# Antibody Fv mutants against a bacterial DUF302 domain-containing protein

The binder covered a mostly helical face of the target, where exposed aromatic and aliphatic side chains sat among charged ones. The target was a DUF302 domain-containing protein from Bacteria, and the binder was an antibody Fv with a heavy chain (H:) and a light chain (L:). All structures and binding effects on this page were computed, and nothing was measured.

Target sequence: MSYFIRLSTNFKFDDAIDRMTKALQTEGFGILTDIDVKATLKEKLDVDFKKYRILGACNPSFAYKAFQVEDQIGIMMPCNVTVIEQDNGHVDISIMDPTAAFNVIENEELQPFAVELKNRLERCLTYLEEE

Starting binder, VH then VL: VH: EVKLHQSGAELVNPGASVKISCKAPGYSFTRGNVEWVKQRPGHGLEWIGEINPRDGITNYNEKFKDKATFTADTSSNTAYMQLSSLTSDDSAVYYCAKGFLIYWGQGTTVTVSS VL: DIELTQSPSSMYASLGERVTITCKASQDIDRWLNWFQQKPGKSPKTLIYHASNLYDGVPSRFSGSGSGQDYSLIISSLEFEDMGIYYCLQDFVVPFTFGGGTKLELK

The predicted pose of the binder on its target:
């Protein structure tokens, strides 16, 4: 079982980020964190790296409910989305699979929230597949 | 499934107070809020508020903030709602719930005598 | 406060009939809508959570749909045991609020 779900696209890197951000907004997610991995590694280590972006997506109502059920769930939130430009020129958009990720917590009361979160994130990828 | 057990029916005088209990399984009690709901015949369902038993933080519906007081006792896995200054409008069935209103207690009927 | 308007307030339906009950929110509630069934003298029973997720043990003839402000509960083929009162609830923002209920009776 993979901990992520991936969509490979022909979008340009910045276009993929913009399109995914808009898709997330339609499902009630805002972007709380945005990490430019290529820029950070160049700044901190002076190394060249591929275009790699980490977006922390958050739905506030989901987050509030999850925190009430599992105090430490913040270790696994916000839900990360990666946007990666691969060597073949494709841009991969990947979401966390919450049903796989939350399984290690051993808290069955999280499962309805994990399922809902997965469904919303998968719909975001489906929107992008439709061009 | 989370099983919730509430205290029995109450017949009380106007102006008095009543305290309703809601017991949850120990594995579930500190996992999420206990919600409280009022149901009067012909008036539907009203959310009174919630308490998180882990930290005691409450959220009250403004309509009920001067009527209801929530407490939680983690040693007995029991949440309480106290209703004060009872009037005939407080005669109702009161439910506790967990899982954001997915799991419901059996209800406690409060009757305020005239 | 978010107002939920259920329609119809009561209805009669025949066994085997498809039944649709609607719930309209006064604002977008981001699919944070649950459906309950209540029988006389009993506590509410969860049918659908988060607009469209069937609660464990609920018969598959029940389904939910909707987004934004408009939501529906559907019973694909009415059975005798489905009579009762149906409520919607939004748990998007406090105070959480319920619809006025829909009484479903056998024709």
């Amino acid at each position: 079982m993979s901990y992520f779900i991936r969509l490979s696209t022909n979008f340009k890197f910045d276009d993929a980020i913009d399109r995914m951000t808009k898709a997330l907004q339609t499902e009630g997610f805002g972007i709380l964190t945005d990490i430019d991995v290529k820029a950070t590694l160049k700044e901190k280590l002076d190394v060249d790296f591929k275009k790699y972006r980490i977006l922390g997506a958050c739905n506030p109502s989901f987050a509030y409910k999850a925190f009430q059920v599992e105090d430490q769930i913040g270790i696994m939130m916000p839900c990360n989305v990666t946007v990666i430009e691969q060597d073949n020129g494709h841009v991969d958009i990947s979401i966390m699979d919450p049903t796989a990720a939350f399984n290690v917590i051993e808290n069955e009361e999280l499962q309805p929230f994990a399922v809902e979160l997965k469904n919303r994130l998968e719909r975001c990828l489906t929107y992008l597949e439709e061009e | 499934e989370v099983k919730l057990h509430q205290s029995g029916a109450e017949l009380v005088n106007p102006g008095a107070s009543v305290k309703i209990s809601c017991k949850a399984p120990g594995y579930s009690f500190t996992r999420g809020n206990v919600e409280w709901v009022k149901q009067r015949p012909g008036h539907g369902l009203e959310w009174i508020g919630e308490i998180n038993p882990r930290d005691g933080i409450t959220n009250y519906n403004e309509k009920f903030k001067d009527k209801a007081t929530f407490t939680a006792d983690t040693s007995s896995n029991t949440a309480y709602m106290q209703l004060s200054s009872l009037t005939s409008d407080d005669s109702a069935v009161y439910y506790c719930a967990k899982g954001f209103l997915i799991y419901w207690g059996q209800g406690t009927t409060v009757t305020v005598s005239s | 406060d978010i107002e939920l308007t259920q329609s119809p307030s009561s209805m009669y339906a025949s066994l085997g009939e498809r039944v649709t009950i609607t719930c309209k929110a006064s604002q977008d509630i981001d699919r944070w809508l649950n459906w309950f069934q209540q029988k006389p003298g009993k506590s509410p029973k969860t049918l659908i959570y988060h607009a469209s997720n069937l609660y464990d043990g609920v018969p598959s003839r029940f389904s939910g749909s909707g987004s934004g402000q408009d939501y529906s509960l559907i019973i694909s083929s009415l059975e005798f045991e489905d009579m009762g009162i149906y409520y919607c609830l939004q748990d998007f923002v406090v105070p959480f609020t319920f619809g006025g209920g829909t009484k479903l009776e056998l024709k």

Numbering ran sequentially along each chain as shown, not by an antibody scheme. Residues with an H: or L: prefix belonged to the binder; those without one belonged to the target.

In the starting model, the light chain lay over S61, F62, K65 and P112, and reached E116 and R120 further along. The heavy chain covered Y64, Q68 and F113, and its edge met the acidic residues D71 and E109. H:F100 packed in the middle, on Y64, K65, Q68 and F113. Each mutant below was built on the template, meaning the best design so far by prediction.

## 1. L:D30L/L:N53S

This pair of mutations was predicted to leave the binder a far weaker one, so the template stayed as it was. L:D30, in CDR-L1, had formed a salt bridge with R120, a hydrogen bond to N59 and a backbone hydrogen bond to R120. L:N53, in CDR-L2, had hydrogen-bonded to E116. The mutant could not be placed reliably on the target, so its new contacts are unknown. Losing the negative charge opposite R120 may have hurt, but the pair did not show which mutation did the damage.

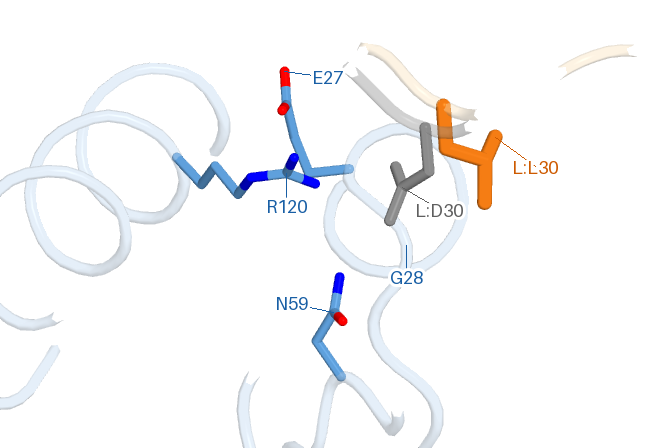
L:D30L in orange over the old side chain in gray, laid onto the earlier design's pose, with target residues E27, G28, N59 and R120 in blue. Throughout, dashed lines are the polar contacts of just the one model drawn; the description keeps to bonds found in a majority of the models.

## 2. L:D91W

With this mutation applied, binding was predicted to go up, and the mutant became the new template. L:D91, in CDR-L3, had touched the target through a backbone hydrogen bond to K65. L:W91 kept that bond and added side-chain packing on K65 and F113. The heavy chain shifted its contacts too: H:E1 and H:V2 gained backbone hydrogen bonds to E108, and H:R31 gained a salt bridge with E70, while H:G32, H:E50 and H:F100 each lost a contact. The likely gain was a broad aromatic surface beside F113, where a small acid had offered none.

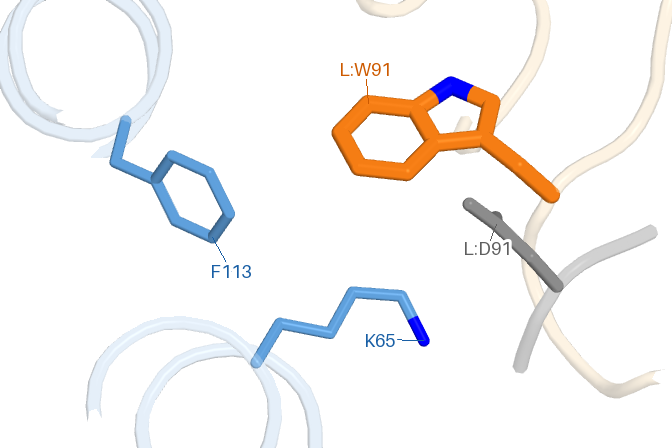
L:D91W beside target residues K65 and F113.

## 3. H:F100L

The mutant with H:F100L was predicted to bind the target far less avidly than the template, which was kept. H:F100, in CDR-H3, packed on K65, Q68 and F113. With leucine there, the model gave no trustworthy placement, so no replacement contacts can be described. Leucine is also hydrophobic, which suggests that greasiness alone was not enough and that the larger, flat aromatic ring mattered at this central spot.

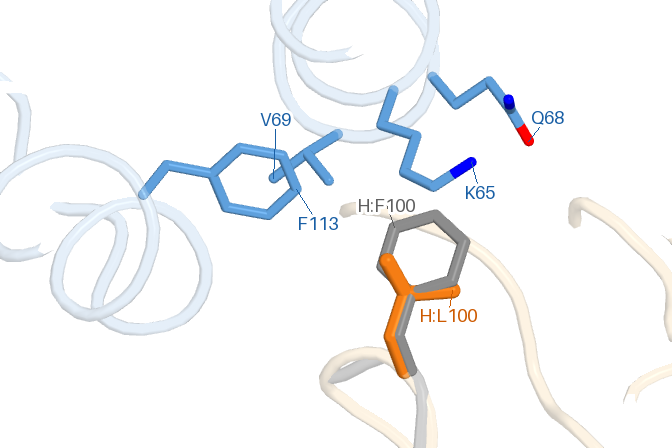
H:F100L laid onto the earlier design's pose, near target residues K65, Q68, V69 and F113.

## 4. H:Y103T

H:Y103T was predicted to leave the binder a far weaker one, and it was not carried forward. H:Y103, near the end of CDR-H3, had made only slight contact with E108 and E109. The threonine mutant had no dependable pose. So little contact does not explain so large a predicted loss. The tyrosine may have supported the shape of its own loop, but the model did not establish that.

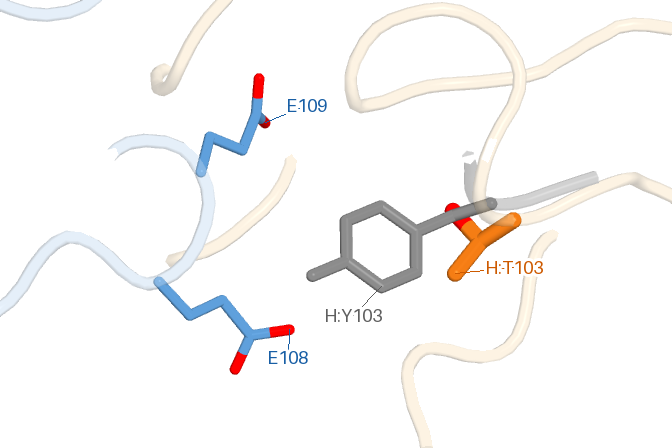
H:Y103T laid onto the earlier design's pose, near target residues E108 and E109.

## 5. H:R54S

With H:R54S applied, binding was predicted to stay about flat, and the template was left unchanged. H:R54, in CDR-H2, had packed on D71, and its side chain had hydrogen-bonded to the backbone of F67. H:S54 held no steady contact with the target. Arginine's contacts at this edge therefore seemed to add little overall, even though its charge was opposite to that of D71.

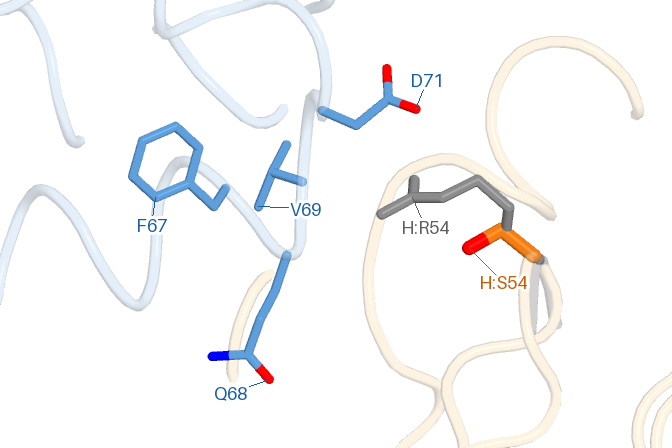
H:R54S near target residues F67, Q68, V69 and D71.

## 6. L:Y49R

The mutant with L:Y49R was predicted to bind the target far less avidly than the template, so the tyrosine stayed. L:Y49, a framework residue beside CDR-L2, packed on P112. The arginine version gave no pose that could be relied on. A plausible reason is that a charged, flexible side chain was a poor substitute for an aromatic ring against the nonpolar proline.

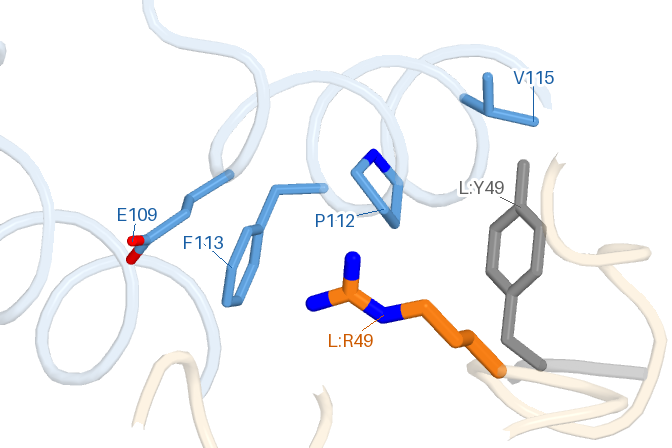
L:Y49R near target residues E109, P112, F113 and V115.

## 7. L:D30L

On its own, L:D30L was predicted to leave the binder a far weaker one, and the template kept its aspartate. L:D30 had formed a salt bridge with R120 as well as a backbone hydrogen bond to it. The leucine mutant again had no reliable placement. This mutant tested one half of the first pair alone, and that half was enough for a large predicted loss. Leucine cannot pair with the positive charge of R120, which probably contributed. The effect of L:N53S remained unknown.

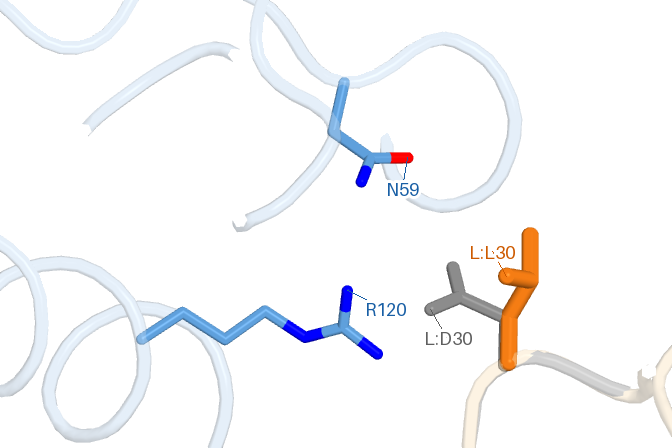
L:D30L laid onto the earlier design's pose, near target residues N59 and R120.

## 8. H:R31N/L:H50L

With these two mutations applied together, binding was predicted to go up, and both entered the template. H:R31, in CDR-H1, had formed a salt bridge with E70, hydrogen-bonded through its side chain to the backbone of E106 and packed on N107. H:N31 kept only the packing on N107. L:H50, in CDR-L2, had packed on F62 and E116, and L:L50 kept only E116. Elsewhere, H:R54 gained a side-chain hydrogen bond to the backbone of V69, while H:S28 lost its bond to E109. The contacts do not explain the improvement, and neither mutation can be given the credit.

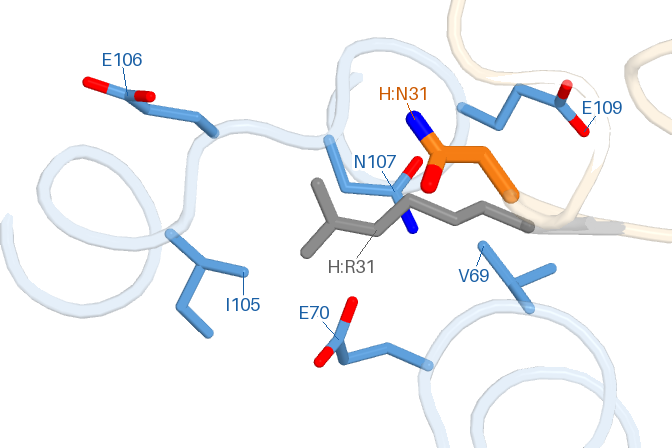
H:R31N near target residues V69, E70, I105, E106, N107 and E109.

## 9. H:R54F

The mutant with H:R54F was predicted to bind the target less avidly than the template, so arginine was retained. H:R54 had packed on D71 and hydrogen-bonded through its side chain to the backbone of V69. H:F54 still packed on D71 but lost the hydrogen bond. Serine had been tolerated here on an earlier template, so the missing bond may not be the whole story. A bulky, nonpolar ring against a charged aspartate was probably the poorer match.

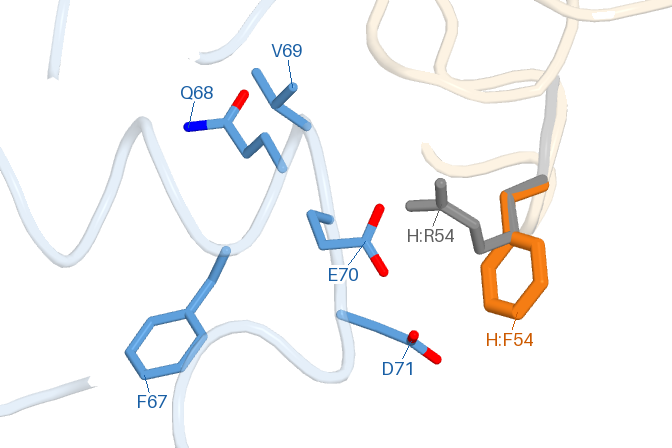
H:R54F near target residues F67, Q68, V69, E70 and D71.

## 10. H:N52H

H:N52H was predicted to leave the binder a weaker one, and the template kept asparagine. H:N52, in CDR-H2, hydrogen-bonded through its side chain to the backbone of Q68. H:H52 preserved that bond and even packed on Q68, but nearby H:R54 lost its hydrogen bond to the backbone of V69. The larger histidine may have disturbed its surroundings, though the contacts explain the predicted loss only in part.

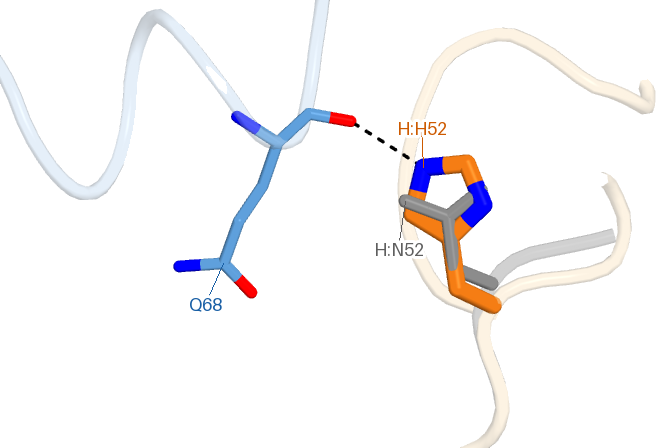
H:N52H near target residue Q68.

## 11. L:N53K

With L:N53K applied, binding was predicted to go down sharply, and the mutation was dropped. L:N53 had hydrogen-bonded to E116 and N119. L:K53 made only slight contact with V115 and N119, and no salt bridge with E116 appeared in the model. On the heavy chain, H:N33 lost its hydrogen bond to Q68, and H:I102 lost its packing on P112. The shorter, uncharged asparagine seemed to suit this spot better than a long charged chain, despite the acid nearby.

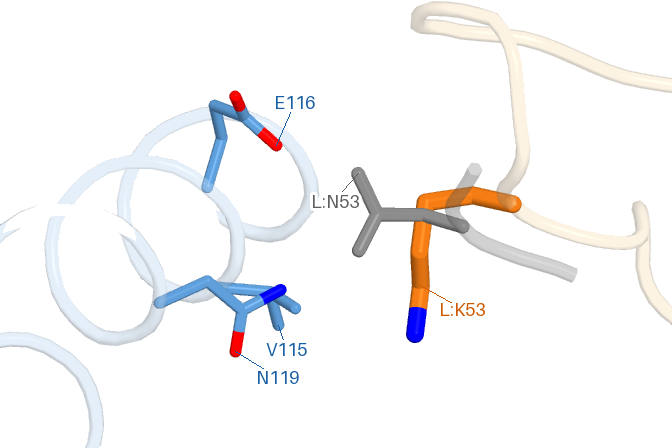
L:N53K near target residues V115, E116 and N119.

## 12. H:N31R/L:L50K

The mutant carrying both mutations was predicted to bind the target far less avidly than the template, so neither was kept. H:N31 had packed on N107, and L:L50 on E116. The double mutant had no dependable pose, leaving its new contacts undefined. Arginine had been present at H:31 in earlier templates, but with different partners, so that history does not settle the blame. Lysine might have been expected to attract E116, yet any such attraction did not rescue the pair.

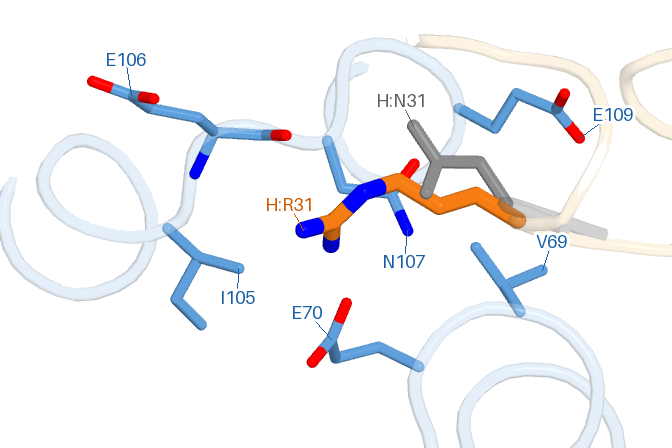
H:N31R laid onto the earlier design's pose, near target residues V69, E70, I105, E106, N107 and E109.

## 13. L:W32D

L:W32D was predicted to leave the binder a weaker one, and tryptophan remained in the template. L:W32, in CDR-L1, packed on S61, F62 and K65. L:D32 exchanged that packing for a salt bridge with K65. Nearby, L:D30 gained a hydrogen bond to N59, L:L50 packed on P112 and L:F92 packed on S61. One new charge pair, even with these gains, apparently did not make up for the lost aromatic surface.

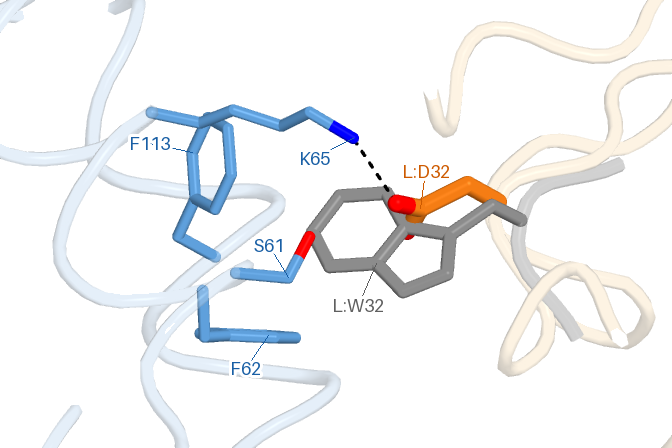
L:W32D near target residues S61, F62, K65 and F113.

## 14. L:D30Y

With L:D30Y applied, binding was predicted to go down by a large margin, and aspartate stayed in the template. L:Y30 kept the backbone hydrogen bond to R120 but lost the salt bridge. Leucine had also fared far worse here. Together, these results suggest that the backbone bond alone was not enough and that the negative charge facing R120 was important.

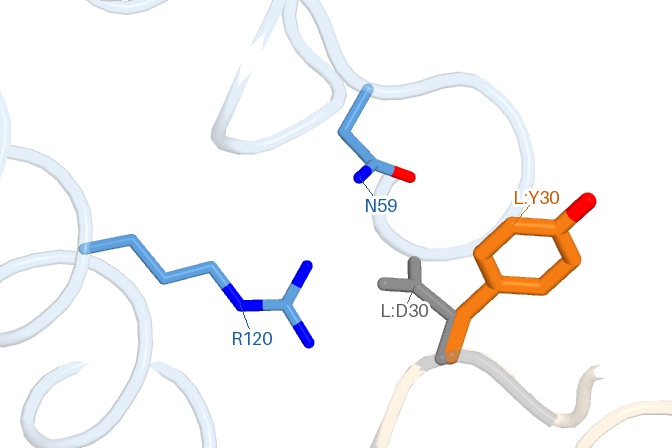
L:D30Y near target residues N59 and R120.

## 15. L:L50F

The mutant with L:L50F was predicted to bind the target more avidly than the template, and it became the new one. L:L50 had packed on E116 alone, whereas L:F50 packed on F62, P112 and E116. Nearby, L:Y49 gained packing on V115 and L:F96 gained packing on K65. The larger aromatic side chain probably helped by covering more of this nonpolar surface.

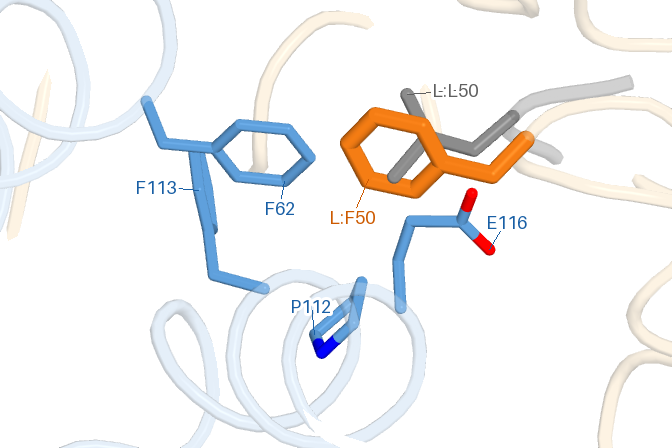
L:L50F near target residues F62, P112, F113 and E116.

## 16. L:W32F

L:W32F was predicted to leave the binder about equally good, so the template kept tryptophan. L:W32 now packed on S61, F62, K65 and F113, and L:F32 kept all of these except F113. L:D30 gained a hydrogen bond to N59 and L:F92 gained packing on S61, while L:Y49 lost V115 and L:F96 lost K65. A smaller aromatic ring seemed adequate here, with gains and losses roughly in balance.

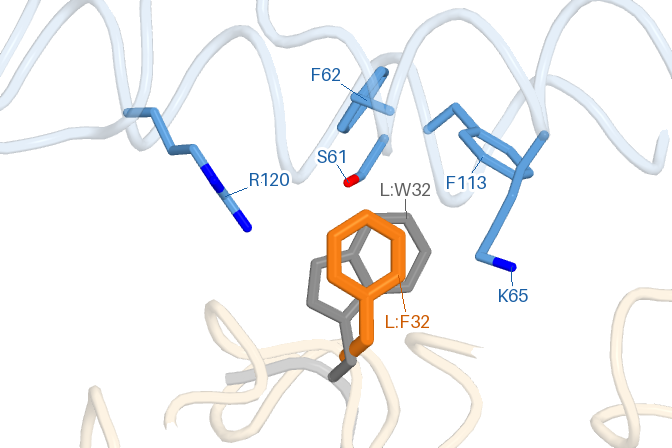
L:W32F near target residues S61, F62, K65, F113 and R120.

## Final design

The best design overall was the L:L50F mutant. It differed from the starting binder by H:R31N, L:H50F and L:D91W, and was predicted to bind far more strongly than that binder. Its modelled interface was confident.

Final binder, VH then VL: VH: EVKLHQSGAELVNPGASVKISCKAPGYSFTNGNVEWVKQRPGHGLEWIGEINPRDGITNYNEKFKDKATFTADTSSNTAYMQLSSLTSDDSAVYYCAKGFLIYWGQGTTVTVSS VL: DIELTQSPSSMYASLGERVTITCKASQDIDRWLNWFQQKPGKSPKTLIYFASNLYDGVPSRFSGSGSGQDYSLIISSLEFEDMGIYYCLQWFVVPFTFGGGTKLELK

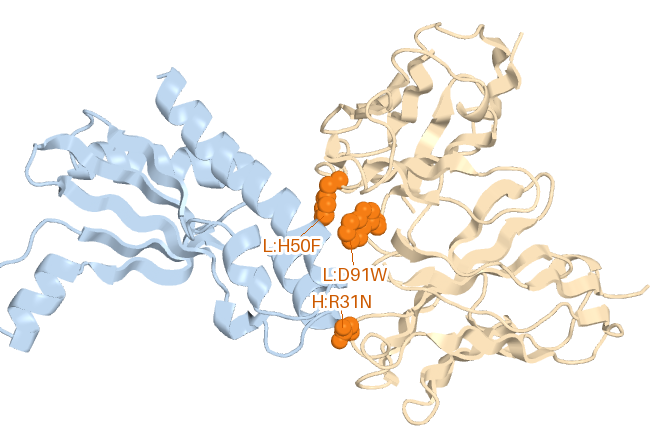
The whole final complex, with the target in pale blue, the binder in pale orange and the side chains that differ from the start as orange spheres.

## What this target wants from a binder

The predictions favored an aromatic core over F62, K65, P112 and F113. H:F100 was the clearest anchor, since even leucine was predicted to be far worse. L:W91 and L:F50 each improved on the residue they replaced. L:32 wanted an aromatic ring, either tryptophan or phenylalanine, rather than an acid. L:Y49 belonged to the same group, and arginine there was strongly disfavored.

Around that core, polar and charged positions had specific needs. L:30 favored aspartate opposite R120, as neither leucine nor tyrosine could replace it. L:53 favored asparagine near E116 and N119 over lysine; serine was tried only alongside L:D30L, so its own effect is unknown. H:52 favored asparagine over histidine against Q68.

The acidic edge gave less simple lessons. H:54 tolerated serine as well as arginine, but phenylalanine was disfavored beside D71. Asparagine at H:31 arrived in a successful pair, so its own value is unproven, as is the separate cost of lysine at L:50. H:Y103 was best left alone, although its contacts did not show why.

Overall, the predictions favored broad aromatic packing at the center and a well-placed negative charge facing R120. They advised against giving up the central rings for charged side chains, and against assuming that an opposite charge nearby would be enough to improve binding.